# Side-chain substitutions in a minibinder against a LuxR family regulator

A phenylalanine on an exposed strand marks the centre of this site on a LuxR family transcriptional regulator from Yersiniaceae. Its backbone offers hydrogen bonds to a partner strand, while its ring belongs to a hydrophobic patch. All structures and binding effects described here are computed predictions, not laboratory measurements.

Target sequence: MYSVLVIDESPTILIAIKSLLMQSDAFENVFVAASSKQSLDIVNKNHIDLIITDVELQDDDCFLLLKNIKRKFPKIKSLFFSSKNESIYSLRALEAKANGFISKGKDVEEILFAVQHVLKGYLFFSAEVLSNVSDMAALSKSVKPKWSLTAREISVLRCMVKGVKNKEIAESLFISEKTVSTYKTRIMTKLGVTSVMEMVSYVEKNDLL

Starting binder, 77 residues: QEEEEFEEFFLEVIINEGEIITDSGVRFHYKRVRTKDGIYYVLKPVNEEEFEELENEEEEFEIILEVMEQIAEKYQQ

Predicted starting complex, target first:
């Protein structure tokens, strides 16, 4: 059974979503909050599986509120529920590591559909969001260096250059061999190489380590 | 771990379902679903533990965008 926190300044919205979810035996508790202080108090005192929140409150930005909550409770799932533009805010929600965005103008059954999948670990978005994806991907790449390796990728790269086997890399970094393989692929893609030998040559030529 | 079963809430009309593999080798399940309000997509990493290990890297969103771009190429004309 799941517990949900609903965050919105509108008592009408809080009551409507709580009533909707409480029709199902899948939910143990549905908490409501109208402020960031109430929200923090609830998550610190109770087990919460899902947060459904507006984008903003009079006293705070809910993106920042969620960031603070997820830093302490990283397993909590999240959905935004807002009258803001769906095409823009769905991508912002996913960028902020929320599971999705629901427009307040949609049918109530949309909330149940989204909640159902988000609790199973899905990300959720409408087909209309896809029209903006190429533009957002271009902006993300232009803001970040395209070939910038992360700290974990640099650690894997050092091991690869030394000929360390996947099993030993996985053990030293406390990750699976599957994940090591994923890092190797990411590194080779970022460097524009297609083999380990080509990667080693690239690293030596460019003094990357 | 016990899986949660919620399909009783809402009857899905699945139009398409499958997997997408990113250039970096991350696999996602997806469903393309018809609702009263339109077509929606849901995405889930095939290996959630592997993807969570990557979350400490600042590139999670770029991976999600790549999956969305591949979906757009398949179904948006």
């Amino acid at each position: 059974m799941y517990s949900v926190l609903v965050i919105d300044e509108s008592p009408t919205i809080l009551i409507a979503i709580k009533s909707l979810l409480m029709q199902s035996d899948a939910f143990e508790n549905v908490f409501v909050a109208a402020s960031s202080k109430q929200s923090l108090d609830i998550v610190n005192k109770n087990h919460i599986d899902l947060i459904i929140t507006d984008v903003e409150l009079q006293d705070d930005d809910c993106f920042l509120l969620l960031k603070n909550i997820k830093r302490k409770f990283p397993k909590i799932k999240s959905l935004f529920f807002s009258s803001k533009n769906e095409s823009i805010y769905s991508l912002r929600a996913l960028e902020a590591k929320a599971n999705g965005f629901i427009s307040k103008g949609k049918d109530v059954e949309e909330i149940l559909f989204a909640v159902q999948h988000v609790l199973k670990g899905y990300l959720f978005f409408s087909a209309e969001v896809l029209s903006n994806v190429s533009d957002m991907a271009a902006l993300s790449k232009s803001v970040k260096p395209k070939w910038s390796l992360t700290a974990r990728e640099i650690s894997v790269l050092r091991c690869m250059v030394k000929g360390v086997k996947n099993k030993e890399i996985a053990e030293s970094l406390f990750i699976s061999e599957k994940t090591v393989s994923t890092y190797k692929t990411r590194i080779m893609t970022k460097l524009g190489v297609t083999s380990v030998m080509e990667m080693v040559s690239y690293v030596e030529k460019n003094d990357l380590l | 771990q016990e899986e949660e079963e919620f399909e009783e809430f809402f009857l899905e009309v699945i139009i398409n379902e499958g997997e997408i593999i990113t250039d970096s080798g991350v696999r996602f399940h997806y469903k393309r679903v018809r609702t009263k309000d339109g077509i929606y997509y849901v995405l889930k990493p095939v290996n959630e533990e592997e993807f969570e290990e990557l979350e400490n890297e600042e590139e999670e969103f770029e991976i999600i965008l790549e999956v969305m771009e591949q979906i757009a190429e398949k179904y948006q004309q």

That phenylalanine is target F125. Binder I39, Y41 and L43, on strand 3, form backbone hydrogen bonds with target A127, F125 and L123. Binder helix 3 covers target L94, L130 and V133, while helix 1 lies near target L112 and Q116. Substitutions always refer to the binder, and each variant is compared with the reference, the best design up to that point.

## D23N + L54A + A72M

D23N + L54A + A72M ranks far worse than the starting design. On helix 3, methionine keeps the alanine's contact with target L130 and adds S131, while neither loop position engages the target. Elsewhere, binder Y41 and L43 lose side-chain contact with target F125, and binder Y40 loses its hydrogen bond to target K106. A loosened central strand may explain the drop, but no single substitution can be blamed.

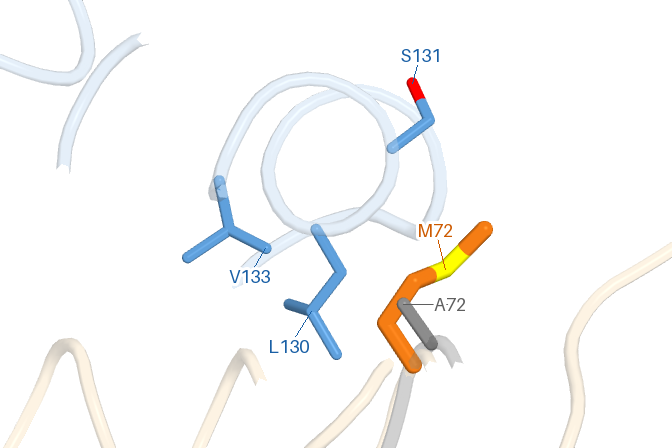
A72M beside target L130, S131 and V133, with the old side chain in gray, the new one in orange and target residues in blue. Here and below, any dashes link polar atoms that lie close in one sampled model; the discussion ignores those that don't recur across predictions.

## S24M + K44R + I71R

With S24M + K44R + I71R, the modelled interaction gets much weaker. No reliable bound arrangement emerges, so only the old contacts offer clues. Binder K44 hydrogen-bonds to the backbone of target K120, binder S24 is a peripheral loop residue, and binder I71 grazes target F125 and L130. Arginine beside that nonpolar patch could be costly, though its effect is not isolated.

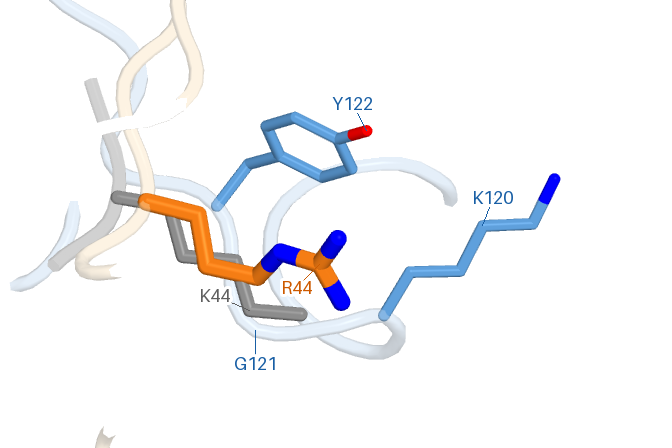
K44R with target K120, G121 and Y122.

## I63V + Q76R

I63V + Q76R underperforms in silico. Binder position 63 makes no lasting contact in either form. Near the binder's end, R76 trades contact with target L130 for a hydrogen bond to S134 and a salt bridge with D135. The binder also shifts, breaking the salt bridge from its K36 to target E109 and separating its Y40 from target K106 and F113. The new polar contacts apparently fail to repay those losses.

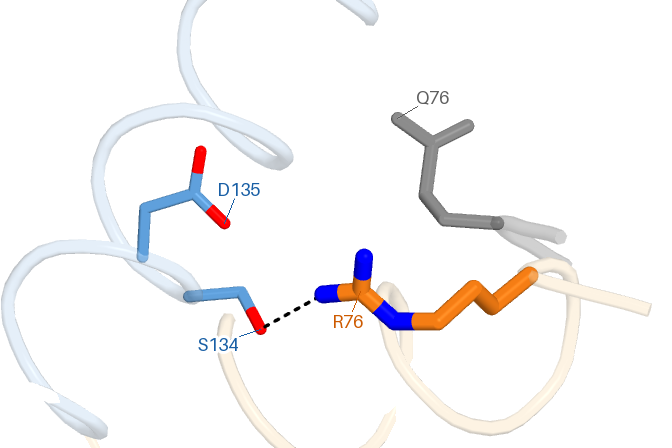
Q76R near target S134 and D135, with the old binder overlaid on the new pose.

## V33T + Y40I

V33T + Y40I ranks about level with the starting design. Threonine, shaped much like valine, still meets target F113 from strand 2. Binder I40 loses the tyrosine's hydrogen bonds to target K106 and E110 but still rests against E110, F113, F124 and S126. Covering this surface may matter more than supplying a hydroxyl.

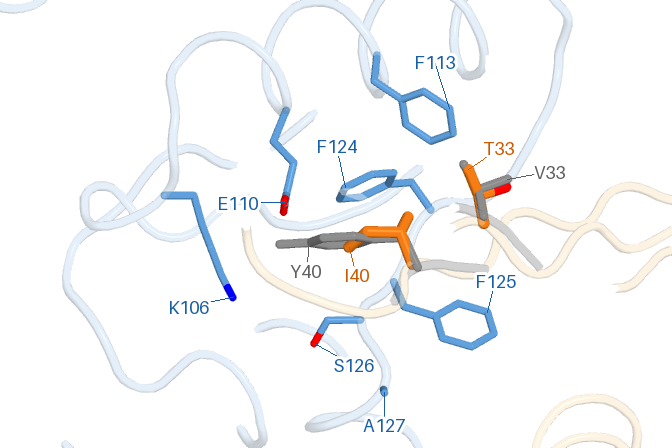
Y40I and V33T among target residues including K106, E110, F113 and F124.

## D37E + L43F

D37E + L43F ranks better and becomes the reference. The longer acid in the binder loop keeps its hydrogen bond to the backbone of target D107 and now also leans against that residue, although their like charges are close. Binder F43 preserves the strand pairing and sets a ring against target L123 and F125.

Binder Y41 loses side-chain contact with target F125, but binder F61 gains target L91, and binder Q76 gains target A127 and a hydrogen bond to S131. Fuller hydrophobic packing is a plausible cause, though the two substitutions cannot be separated.

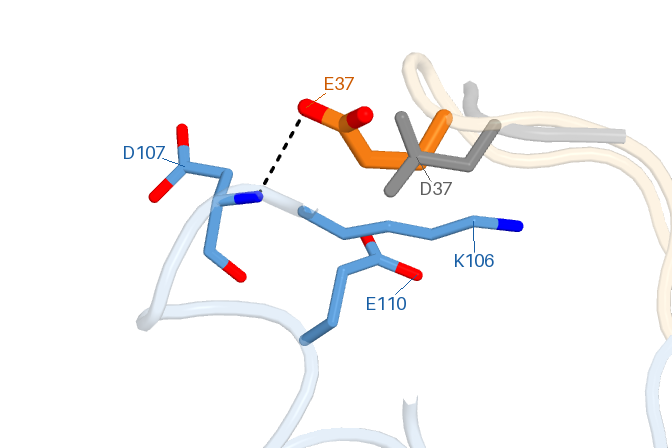
D37E beside target K106, D107 and E110.

## F6L + E69M

F6L + E69M leaves the modelled interaction essentially unchanged. On helix 1, leucine retains target A26, F27 and Q116 but no longer reaches Y2 or L119. On helix 3, position 69 switches from target V133 to A137. Either these outer contacts count for little or their effects cancel.

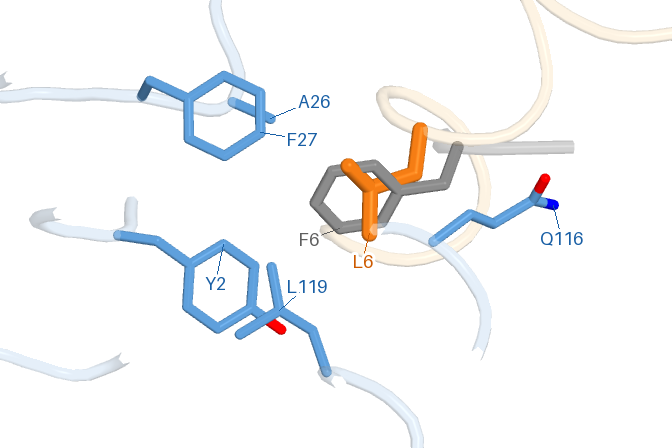
F6L with target Y2, A26, F27, Q116 and L119.

## L54H + F61I + E69D

The ranking holds steady for L54H + F61I + E69D. Binder I61 keeps target E95 but loses the ring's contacts with L91 and L94, and the shorter binder D69 only brushes target V133. Binder loop position 54 exchanges contact with target T182 for a hydrogen bond to Y183. Binder I64 now reaches target L94, which may partly compensate.

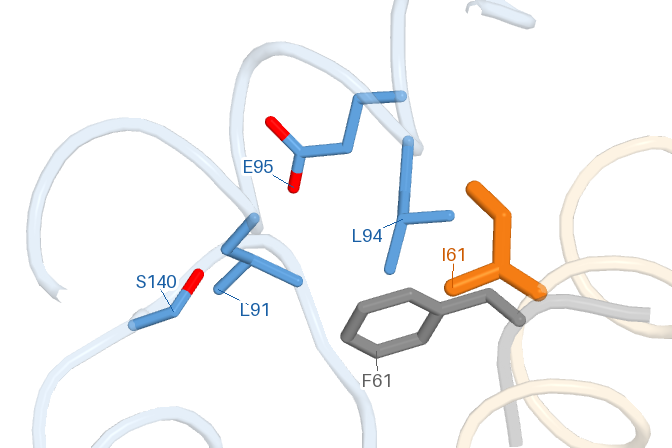
F61I near target L91, L94, E95 and S140.

## F10T + V33L + V42A

F10T + V33L + V42A outperforms the reference in silico, and all three are carried forward alongside D37E + L43F. Just after helix 1, T10 replaces an aromatic contact with target F113 by a hydrogen bond to Q116. On strand 2, L33 spans target F113 and H117, where valine met only F113. On strand 3, A42 keeps target H117 and Y122 but releases F124.

Binder H29 also gains target Y122, and binder Y40 gains target I102. A larger side chain on one strand and a smaller one on the next may let the sheet settle more comfortably, but the credit belongs to the set.

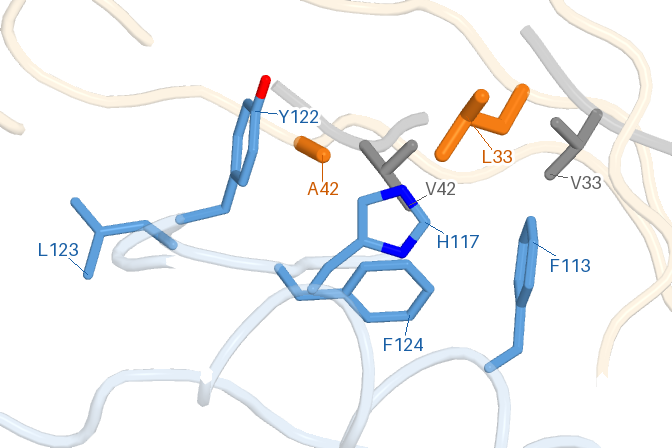
V42A and V33L with target F113, H117, Y122, L123 and F124.

## Y41F + E57D + A72R

Y41F + E57D + A72R ranks on a par with the new reference. Binder F41 keeps the strand pairing and contacts with target A127 and L130, suggesting that the hydroxyl is dispensable. Binder D57 preserves the salt bridge with target K97. Binder R72 extends beyond target L130 to S131 and V133, so bulk alone at this position is unlikely to explain the earlier drop involving A72M.

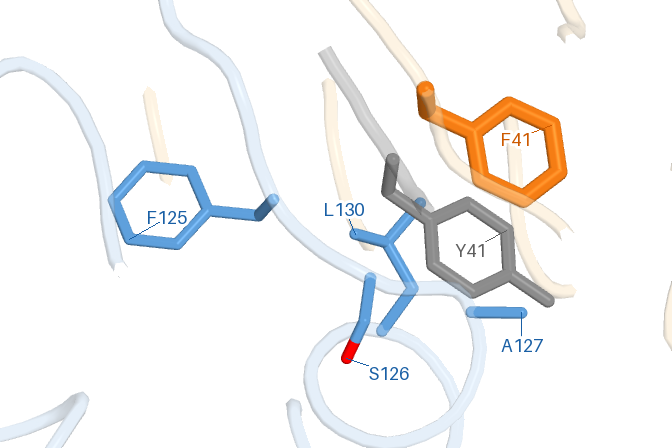
Y41F beside target F125, S126, A127 and L130.

## V26I + E59Y

V26I + E59Y makes no clear difference to predicted binding. Neither original residue holds a lasting contact. From helix 3, Y59 now hydrogen-bonds to target E153 and lies against Y183 and R186, while binder I26 skims target T182. Extra contacts away from the main site need not improve a design.

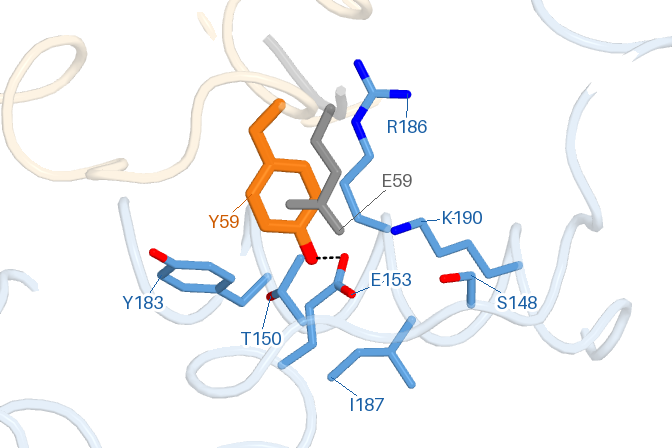
E59Y among target residues including E153, Y183 and R186.

## E12M + V26I + I64D

For E12M + V26I + I64D, the modelled interaction becomes far weaker. Binder loop residue 12 loses its hydrogen bond to target H117 and, as methionine, spreads over target I102, E110, F113 and F124 in a shifted pose. Binder D64 loses the isoleucine's contact with target L123, and binder I26 stays out of contact.

Since V26I is tolerated in the previous variant, suspicion falls on the other two. Burying an aspartate against leucine would strip away its water without offering a polar partner, which could drive the shift.

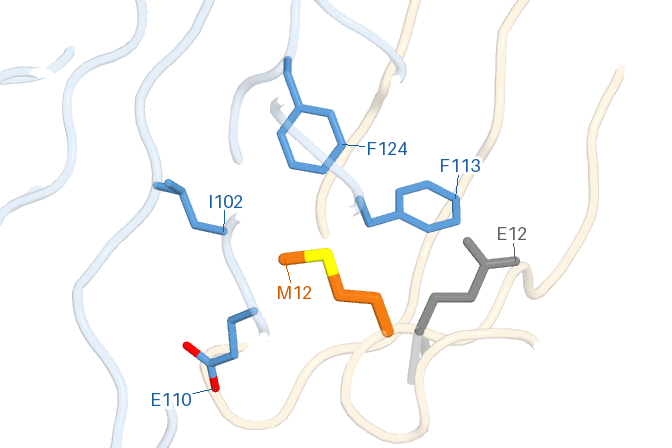
E12M near target I102, E110, F113 and F124, with the old binder superimposed on the new pose.

## F6L + E53T

F6L + E53T ranks much like the reference. Leucine gives up the ring's contacts with target Y2, A26 and L119 and only just reaches Q116. Position 53, on binder helix 2, remains outside the interface. Again, the helix 1 ring appears optional.

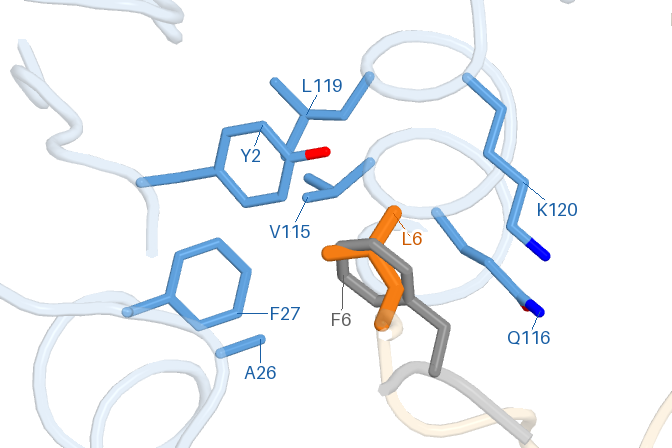
F6L among target residues including Y2, A26, Q116 and L119.

## E5K + Y41G + E48I

E5K + Y41G + E48I ranks worse. Binder positions 5 and 48 have at most glancing contacts before and after. Binder G41 still pairs with the backbone of target F125 but has no side chain to cover A127 and L130, and binder F43 loses contact with target F125. Glycine also tends to destabilize strands. Given the tolerance of Y41F, losing the ring is a likely cause, though it is not tested alone.

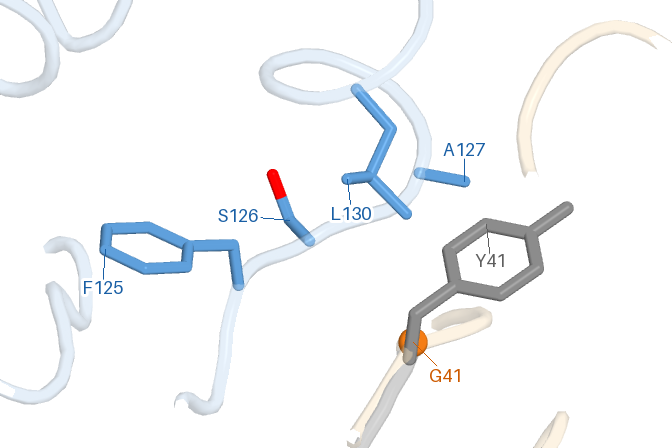
Y41G with target F125, S126, A127 and L130.

## E37L + E55F + A72Y

With E37L + E55F + A72Y, predicted binding stays about the same. Binder L37 meets target I102 and E110, shedding both the hydrogen bond to D107 and the nearby like charge. Binder Y72 keeps target L130, reaches S134 and hydrogen-bonds to S131, while binder F55 grazes target R186. Binder T35 and Y40 lose hydrogen bonds to target E110, so gains and losses may balance.

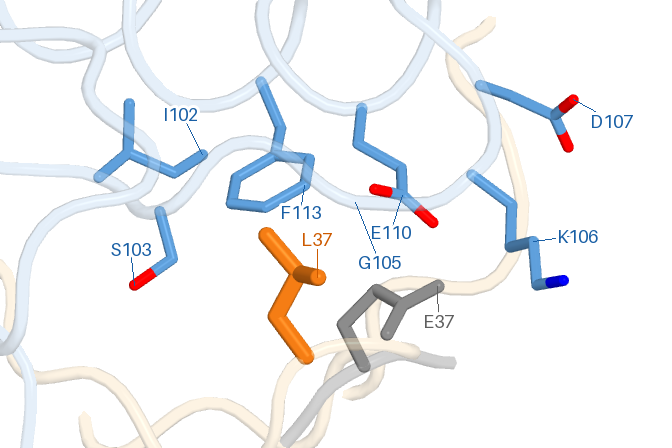
E37L among target residues including I102, K106, D107 and E110.

## F9E + E12V

F9E + E12V performs comparably to the reference in silico. On helix 1, glutamate abandons the ring's contacts with target S24 and L112. Binder V12 stays against target F113 without the hydrogen bond to H117. Loss of that bond alone therefore seems insufficient to explain the drop involving E12M.

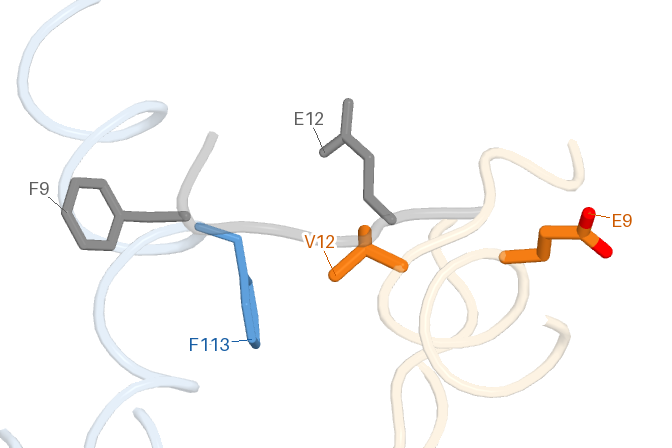
F9E and E12V with target F113, the old binder overlaid on the new pose.

## F6M + D23Q + K44S

F6M + D23Q + K44S has little effect on the ranking. Binder M6 leaves the ring's former partners for target S24, and binder loop position 23 remains uninvolved. Binder S44 keeps target Y122 but loses G121 and the hydrogen bond to the K120 backbone, suggesting that this bond is not essential.

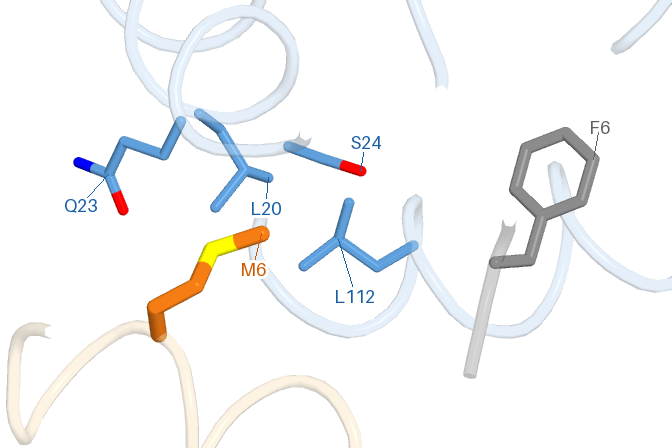
F6M near target L20, Q23, S24 and L112, with the old binder placed on the new pose.

## S24Q + E53D

The modelled interaction is about as strong with S24Q + E53D as without. Neither binder position engages the target steadily in either form. Binder E57 loses some close contact with target K97, with no evident cost.

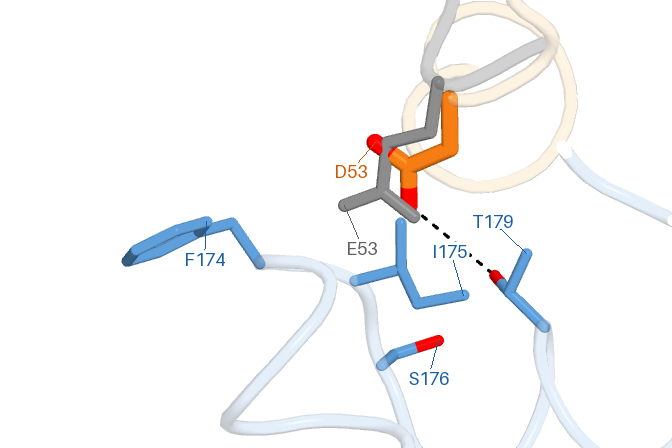
E53D with target F174, I175, S176 and T179.

## The resulting design and what the target favors

The best design overall carries F10T + V33L + D37E + V42A + L43F. It ranks better than the start, and its interface is predicted with confidence.

Final binder sequence: QEEEEFEEFTLEVIINEGEIITDSGVRFHYKRLRTKEGIYYAFKPVNEEEFEELENEEEEFEIILEVMEQIAEKYQQ

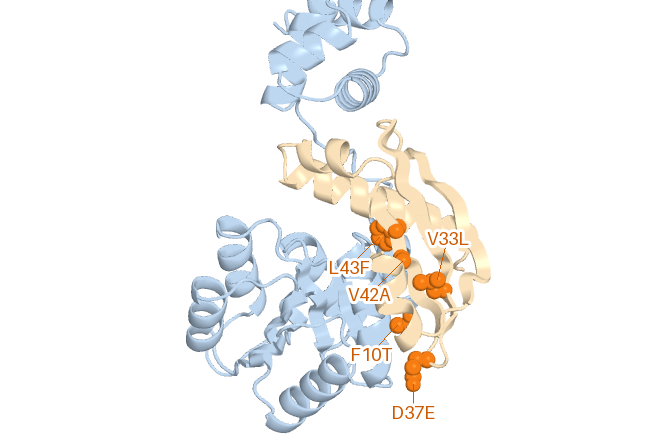
The final complex, with the target in pale blue, the binder in pale orange and side chains that differ from the start as orange spheres.

The predictions favor a binder strand whose positions 39, 41 and 43 pair with the backbone of target A127, F125 and L123, with hydrophobic side chains covering the adjoining surface. Binder position 41 accepts tyrosine or phenylalanine, and position 40 accepts tyrosine or isoleucine. Binder F43 is favored together with E37. Around target F113, Q116 and H117, the preferred binder combination is a polar T10, a longer aliphatic L33 and a small A42.

On binder helix 3, the best model keeps nonpolar I64, M68 and I71 against the patch formed by target L94, L123, F125 and L130, with acids at binder positions 57 and 60 facing target K97. Binder positions 6, 9, 53 and 69 appear permissive.

The changes to avoid, inferred from variants with several substitutions, are glycine at binder position 41, charge at 64 or 71, and new outer contacts that come at the expense of the central strand's fit.